The target was the CTCK domain of Cerberus from Xenopus laevis.

Target sequence: CKTLPFTQNIVHENCDRMVIQNNLCFGKCISLHVPNQQDRRNTCSHCLPSKFTLNHLTLNCTGSKNVVKVVMMVEECTCEAHKSN

Starting nanobody, numbered sequentially along the chain: AVQLQASGGGFVQPGGSLRLSCAASGFTSDDSISGWFRQAPGKEREFVSSIFWSSGRTNYADSVKGRFTISRDNSKNTVYLQMNSLRAEDTATYYCAKAFEESIYLFDVYWGQGTQVTVSS

This is the structural model for those sequences.
């Protein structure tokens, strides 16, 4: 489980496209849980962001209104159990 | 629509403490992130702290780690920022935010009104 660099396109209707450099979490995780015969939902480890920052981004949009987005800038990834629903 | 109401700002001496609150109303989802940003005059709005609503997992800017603590109260739909060991550089308008994931690592954000925090002797 590790980071992979990727170029992220941020698109919003009627706004200029913004391009940023980010990392995504990639890789294998193993389950450390013994399967529970009573639980229909499996608890699996997933490769997820473990260290990140949240960046405030302002898009330039038609009508002189600016749209604000927040992007998670991933710095580290680790395997974590994630409950699916 | 989501509405956010921030409170708890004020004047405090260096080394002092304040607790900010942000009450949310409207629709929420398990995938939302609540957090705090701040903006000093003439500077860009910067990230302070966040908490994932579903898991309670927290994140902090390096400049506030060990001094600020974010927490939530699901029953009151409220997020808190406990600010300890305040410094002059923490002086800013603090904005609470609620973010909903739109696509991978990208969030639409609703902003509250700012609350002023002033740290001076």
């Amino acid at each position: 489980c590790k980071t992979l660099p990727f170029t992220q396109n941020i698109v919003h209707e009627n706004c200029d496209r913004m391009v940023i450099q980010n990392n995504l979490c990639f890789g294998k995780c193993i389950s450390l849980h013994v399967p529970n015969q009573q639980d229909r939902r499996n608890t699996c480890s997933h490769c997820l962001p473990s260290k990140f920052t949240l960046n405030h981004l302002t898009l330039n949009c038609t009508g002189s209104k600016n749209v604000v987005k927040v992007v998670m800038m991933v710095e580290e990834c680790t395997c974590e159990a994630h409950k699916s629903n | 629509a989501v509405q956010l109401q921030a409170s708890g700002g004020g004047f405090v001496q260096p080394g002092g403490s304040l607790r900010l609150s942000c009450a949310a109303s409207g629709f929420t989802s398990d995938d939302s992130i609540s957090g705090w940003f701040r903006q000093a005059p003439g500077k860009e709005r910067e990230f302070v702290s966040s908490i994932f609503w579903s898991s309670g997992r927290t994140n902090y800017a390096d400049s506030v780690k060990g001094r600020f603590t974010i927490s939530r109260d699901n029953s009151k739909n409220t997020v808190y920022l406990q600010m300890n060991s305040l410094r002059a550089e923490d002086t800013a308008t603090y904005y609470c935010a609620k973010a909903f994931e739109e696509s991978i690592y990208l969030f639409d954000v609703y902003w509250g009104q700012g609350t002023q925090v002033t740290v001076s002797s």

Nothing was measured experimentally; all structures and binding effects were predicted by computation.

## Mutant 1: position 105

Binder tyrosine 105, in CDR3, was changed to phenylalanine. The tyrosine lay against target Phe6, Leu24, Pro49, Met72 and Val74, hydrogen-bonded to the Cys25 backbone, and paired its main chain with that of Met72. With this substitution, the binder was predicted to bind less avidly. No reliable binding geometry emerged, but loss of the hydroxyl bond was a plausible cause.

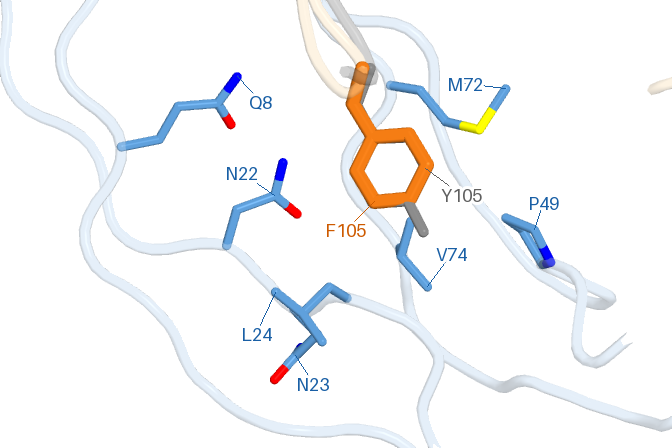
Tyrosine 105 (old side chain, gray) to phenylalanine (new, orange), with target residues including Leu24, Pro49 and Met72 in blue. Throughout, dashed lines are the polar contacts of just the one model drawn; the text goes by what most predictions agree on, which may be fewer bonds.

## Mutant 2: position 107

Phenylalanine 107 in CDR3, which contacted target Val70 and Met72 and shared a backbone hydrogen bond with Val70, was changed to valine. In our computational screen, this greatly weakened predicted binding. The complex could not be modelled confidently; valine was probably too short to cover this hydrophobic patch.

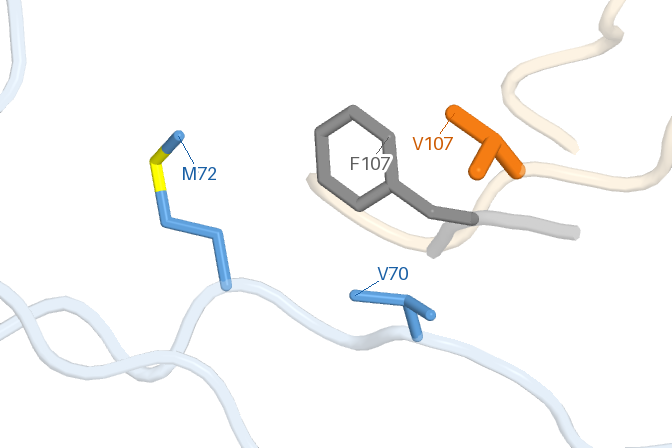
Phenylalanine 107 to valine, beside target Val70 and Met72.

## Mutant 3: positions 102 and 107

Glutamate 102 to tyrosine was combined with phenylalanine 107 to leucine, both in CDR3. The glutamate formed a salt bridge with target Lys69, and the phenylalanine covered target Val70 and Met72. The predicted verdict was a severely impaired binder. Its placement was uncertain, and losing the charge, the ring at 107 or both could have been responsible.

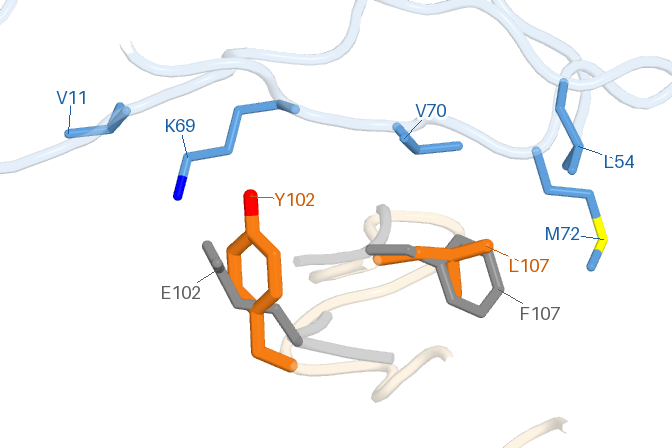
Glutamate 102 to tyrosine and phenylalanine 107 to leucine, near target Lys69, Val70 and Met72.

## Mutant 4: position 57

Arginine 57 in CDR2 was changed to leucine. The arginine hydrogen-bonded to the backbone of target Pro49 and Ser50, rested against Ser50 and formed a salt bridge with Glu80. With leucine, the binder was expected to hold the target less tightly. Leu57 contacted target Phe52, and binder Ile33 reached target Leu54. These contacts did not establish the cause, which may have been particular to leucine in this setting.

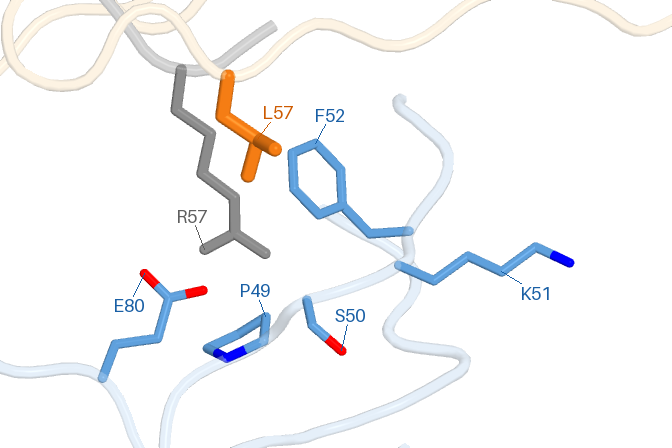
Arginine 57 to leucine, with target Pro49, Ser50, Phe52 and Glu80.

## Mutant 5: positions 57 and 103

Arginine 57 to isoleucine was paired with serine 103 to glutamate in CDR3. The arginine engaged target Pro49, Ser50 and Glu80, whereas the serine had no consistent partner. The screen predicted essentially unchanged binding. Ile57 grazed target Phe52, and Glu103 grazed target Asn9. Binder Asn59 lost its hydrogen bond to target Phe52, and binder Tyr105 its contact with target Phe6. The arginine's polar bonds appeared dispensable, although compensation by Glu103 was possible.

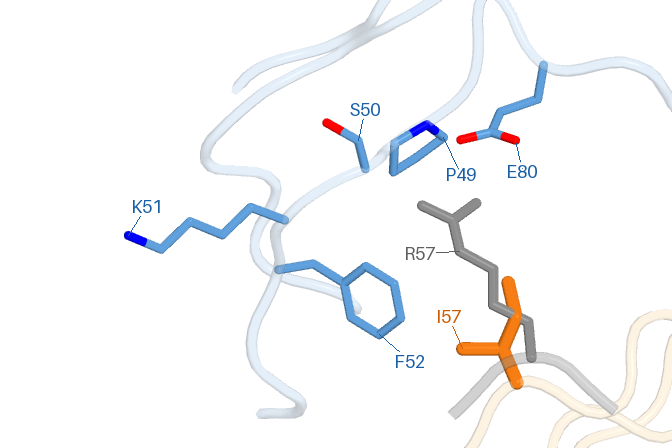
Arginine 57 to isoleucine, with target Pro49, Ser50, Phe52 and Glu80.

## Mutant 6: positions 104 and 107

In CDR3, isoleucine 104 was changed to leucine and phenylalanine 107 to tyrosine. Their main chains bonded to target Gln8 and Val70, respectively, and the ring lay on Val70 and Met72. The computed verdict was an improved binder, which replaced the starting sequence as the working design. Both backbone bonds persisted, and Tyr107 contacted target Val70 but no longer Met72. Retaining an aromatic ring probably suited the patch, but the contacts did not explain the gain, and neither substitution could be credited alone.

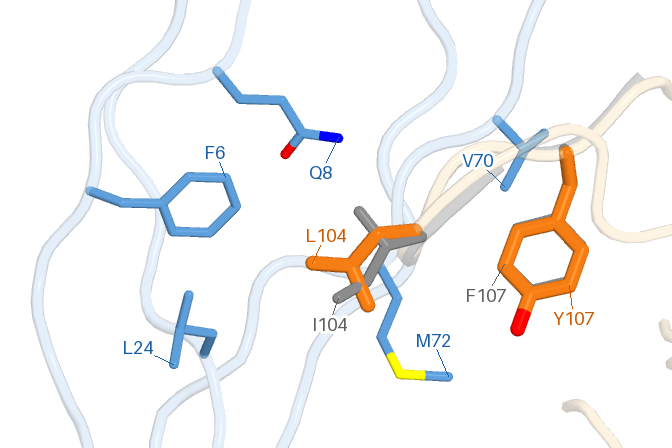
Isoleucine 104 to leucine and phenylalanine 107 to tyrosine, near target Gln8, Val70 and Met72.

## Mutant 7: positions 105 and 107

Tyrosines 105 and 107 were each changed to phenylalanine. The former bonded to the backbone of target Cys25 and Met72 amid Leu24, Pro49 and Val74; the latter engaged target Val70. With both substitutions, the binder was predicted to bind less avidly. No dependable model resulted, and either missing hydroxyl could have contributed.

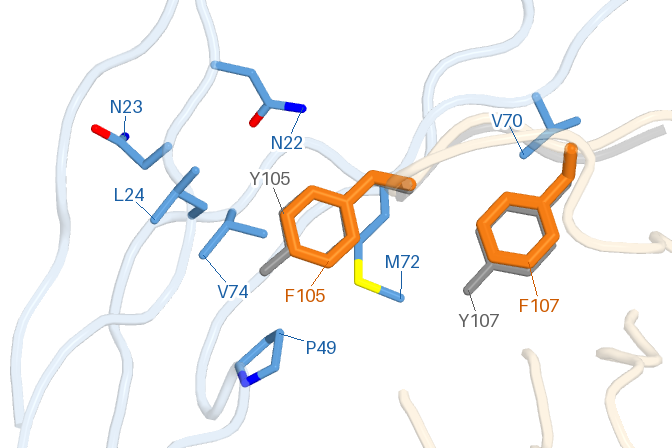
Tyrosines 105 and 107 to phenylalanine, near target Leu24, Pro49, Val70 and Met72.

## Mutant 8: position 57

Arginine 57, which bonded to the backbone of target Pro49 and paired with Glu80, was changed to isoleucine alone. In the screen, predicted binding stayed about the same. Ile57 had no persistent target contact, while binder Arg45 gained a backbone hydrogen bond to target His56. The salt bridge apparently contributed little net benefit, as is common when water competes for the charges.

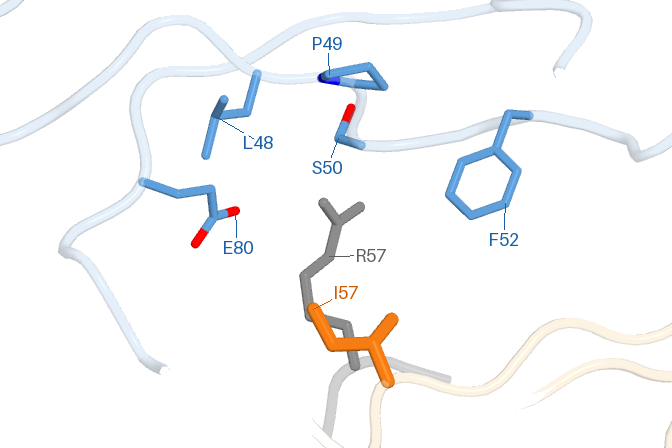
Arginine 57 to isoleucine, near target Pro49, Phe52 and Glu80.

## Mutant 9: position 105

Tyrosine 105, hydrogen-bonded to target Cys25 within its hydrophobic surroundings, was changed to phenylalanine alone in the working design. The predicted verdict was an impaired binder. Phe105 kept the hydrophobic contacts and the backbone bond to target Met72, and added Phe6, but the Cys25 bond disappeared. Binder Phe52 also lost contact with target Phe52 and Met72, as did binder Tyr107 with target Val70. The hydroxyl therefore seemed to provide an anchor that ring packing could not replace.

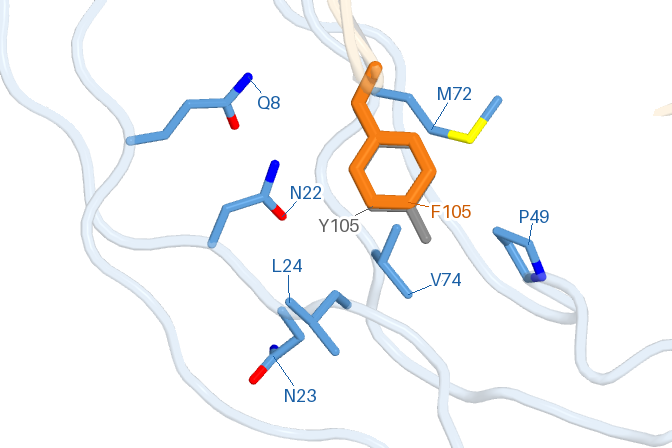
Tyrosine 105 to phenylalanine, among target Leu24, Pro49, Met72 and Val74.

## Mutant 10: positions 59 and 105

Asparagine 59 to arginine, in CDR2, accompanied tyrosine 105 to phenylalanine. The asparagine lay against target Phe52 and bonded to its backbone, while the tyrosine bonded to target Cys25. With this pair, the binder was expected to bind far less avidly. It could not be placed reliably. The decline exceeded that for Phe105 alone, suggesting that the long, charged arginine fitted the asparagine's site poorly.

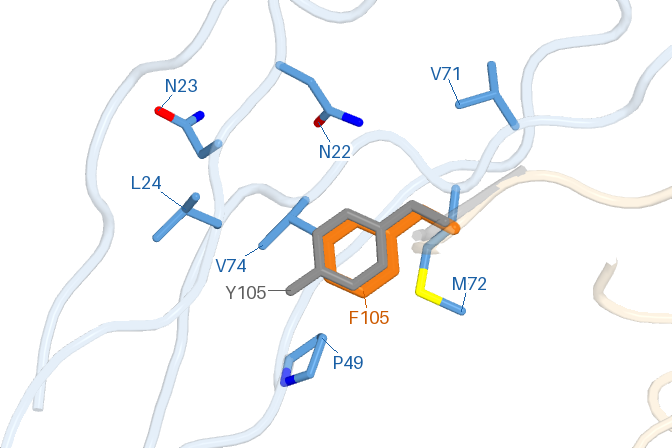
Tyrosine 105 to phenylalanine, beside target Leu24, Pro49 and Met72.

## Mutant 11: positions 59 and 105

Asparagine 59 was changed to valine and tyrosine 105 to methionine. The original side chains bonded to the target backbone at Phe52 and Cys25, respectively. The screen predicted much weaker binding. The new contacts were unresolved, but neither replacement carried an equivalent hydrogen-bonding group, a likely reason for the loss.

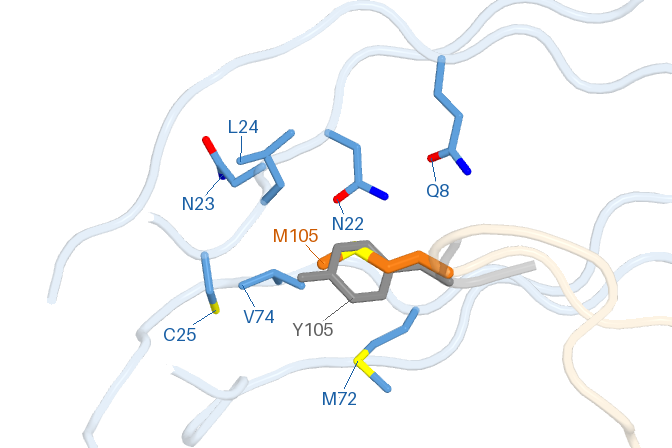
Tyrosine 105 to methionine, with target Leu24, Cys25, Met72 and Val74.

## Mutant 12: positions 105 and 109

Tyrosine 105 to phenylalanine was combined with valine 109 to methionine, also in CDR3. The tyrosine bonded to target Cys25, and the valine rested on target Val70. The computed verdict was a greatly impaired binder, without a trustworthy model of the complex. Because Phe105 alone cost less, the longer methionine may have added crowding near target Val70.

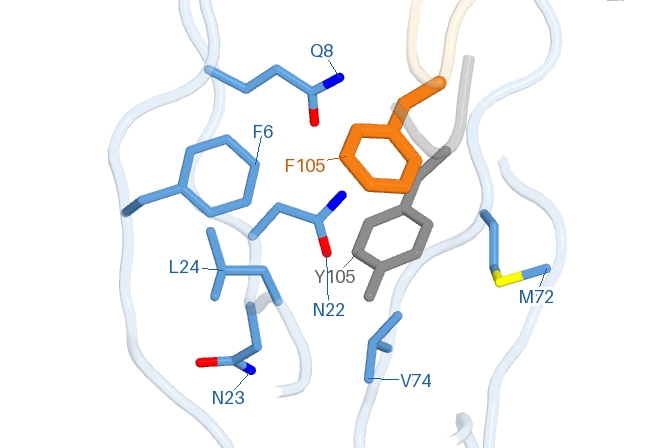
Tyrosine 105 to phenylalanine, near target Phe6, Leu24 and Met72.

## Mutant 13: positions 59 and 105

Asparagine 59 was changed to tyrosine and tyrosine 105 to leucine, replacing the hydrogen-bond partners of target Phe52 and Cys25. With these substitutions, the binder was predicted to bind much less tightly. Its orientation remained uncertain. Leucine lacked both ring and hydroxyl, and tyrosine may have been too bulky at 59, but the effects could not be separated.

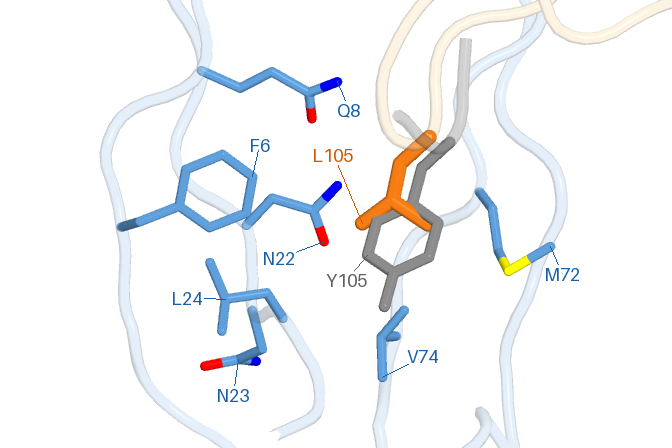
Tyrosine 105 to leucine, near target Phe6, Leu24, Met72 and Val74.

## Mutant 14: positions 33 and 108

Isoleucine 33 to phenylalanine, in CDR1, was paired with aspartate 108 to tryptophan, in CDR3. The isoleucine only brushed target Met72, and the aspartate formed a salt bridge with target Lys69. The screen predicted little change in binding. Phe33 contacted target Leu54 and Val70, and Trp108 met target His12. Binder Phe52 reached target Leu54, while binder Ser54 and Ser55 gained backbone bonds to target Lys83. These additions may have merely offset the lost salt bridge.

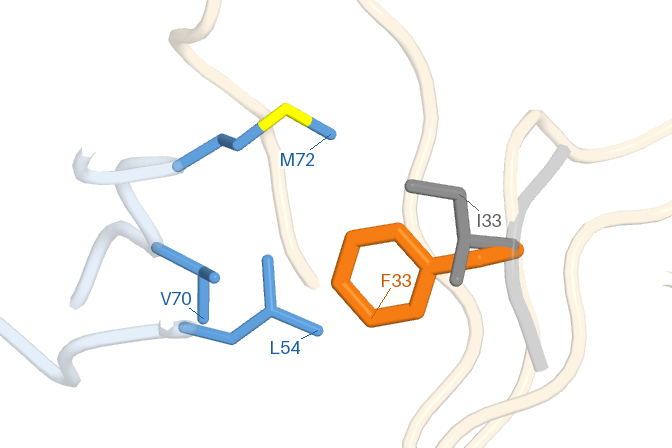
Isoleucine 33 to phenylalanine, with target Leu54, Val70 and Met72.

## Mutant 15: position 109

Valine 109, which lay against target Val70, was changed to alanine. The predicted verdict was an improved binder, and Ala109 joined Leu104 and Tyr107 in the working design. Alanine still touched target Val70, so the contacts offered no explanation. A smaller side chain may have let the loop settle more comfortably, consistent with the crowding proposed for methionine.

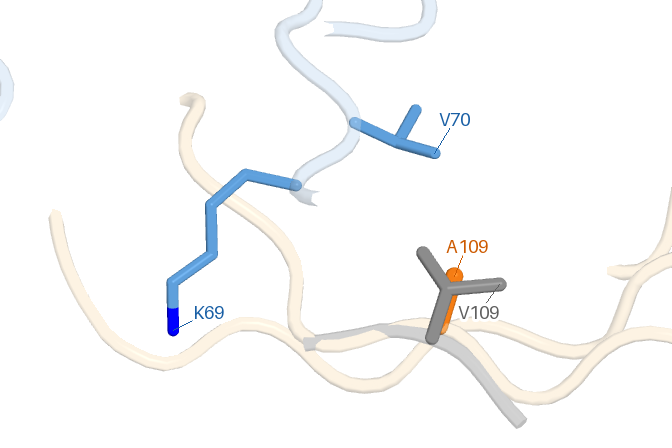
Valine 109 to alanine, beside target Lys69 and Val70.

## Mutant 16: positions 57 and 102

Arginine 57, the partner of target Pro49 and Glu80, was changed to leucine, and glutamate 102, the partner of target Lys69, to arginine. With both substitutions, the binder was expected to bind about as before. Leu57 contacted target Phe52, and Arg102 bonded to the target Val11 backbone while bringing a like charge near Lys69. Binder Ile33 and Ser50 gained contact with target Leu54, and binder Arg45 bonded to target His56. Framework Phe37, Phe47 and Trp111 lost target Leu54, Thr53 and His56, respectively. Gains and losses plausibly cancelled.

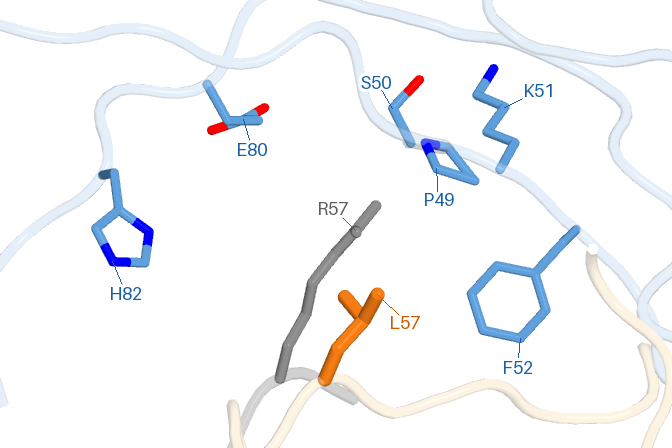
Arginine 57 to leucine, near target Pro49, Phe52 and Glu80.

## Mutant 17: positions 57 and 99

Arginine 57 to leucine was combined with alanine 99 to leucine in CDR3. The arginine engaged target Pro49 and Glu80, whereas the alanine made no stable contact. The screen predicted slightly stronger binding, and both substitutions were retained. Leu57 lay against target Glu80, Leu99 reached target Leu54 and Val70, and binder Trp111 lost target Val68. The added hydrophobic contact at 99 was a plausible source of the small gain, although it was not tested alone.

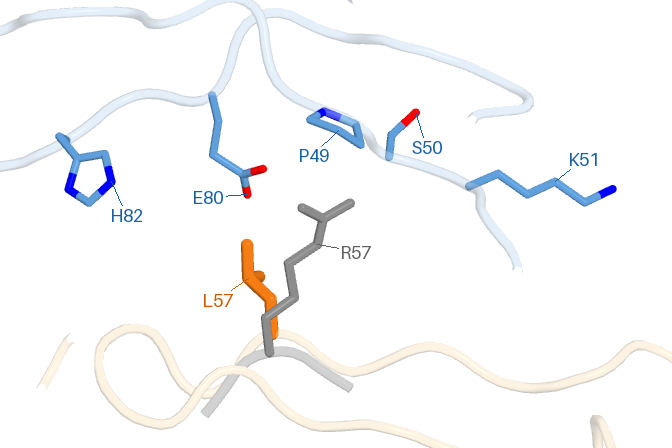
Arginine 57 to leucine, near target Pro49, Glu80 and His82.

## Final design and target preferences

Mutant 17 was the best design, carrying Leu57, Leu99, Leu104, Tyr107 and Ala109. It was predicted to bind far better than the starting nanobody, with moderate confidence in the modelled interface.

Final sequence: AVQLQASGGGFVQPGGSLRLSCAASGFTSDDSISGWFRQAPGKEREFVSSIFWSSGLTNYADSVKGRFTISRDNSKNTVYLQMNSLRAEDTATYYCAKLFEESLYLYDAYWGQGTQVTVSS

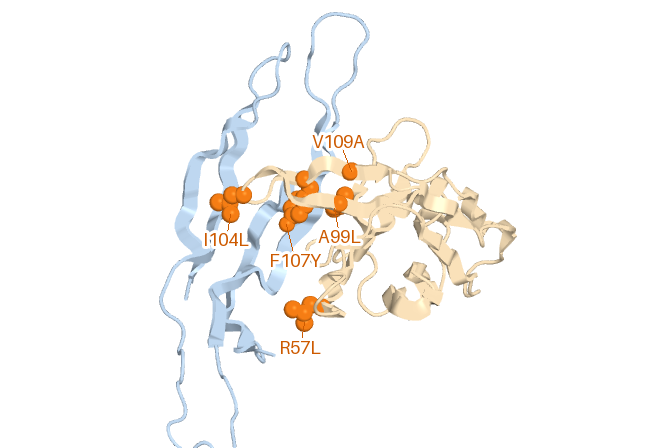
The final complex, with the target pale blue, the binder pale orange and side chains differing from the start as orange spheres.

The predictions favored a CDR3 that paired its backbone with the target strand at Val70 and Met72 while covering the adjacent hydrophobic surface. Binder position 105 called for tyrosine, with its ring among nonpolar residues and its hydroxyl reaching the target Cys25 backbone; every mutant lacking it fared worse. An aromatic residue was favored at 107 and a small one at 109. Leucines at 99 and 104 belonged to improved designs, though only in paired substitutions.

Elsewhere in the binder, Asn59 appeared worth keeping for its bond to target Phe52, although it was changed only alongside Tyr105. Framework Phe37, Phe47, Arg45 and Trp111 covered the region around target Leu54 and His56. Binder Glu102 and Asp108 paired with target Lys69, but each was replaced in a double mutant without net predicted cost, and position 57 did not require a charge. The predictions argued chiefly against removing the hydroxyl at 105 or the ring at 107 and, more tentatively, against replacing Asn59 or adding bulk at 109.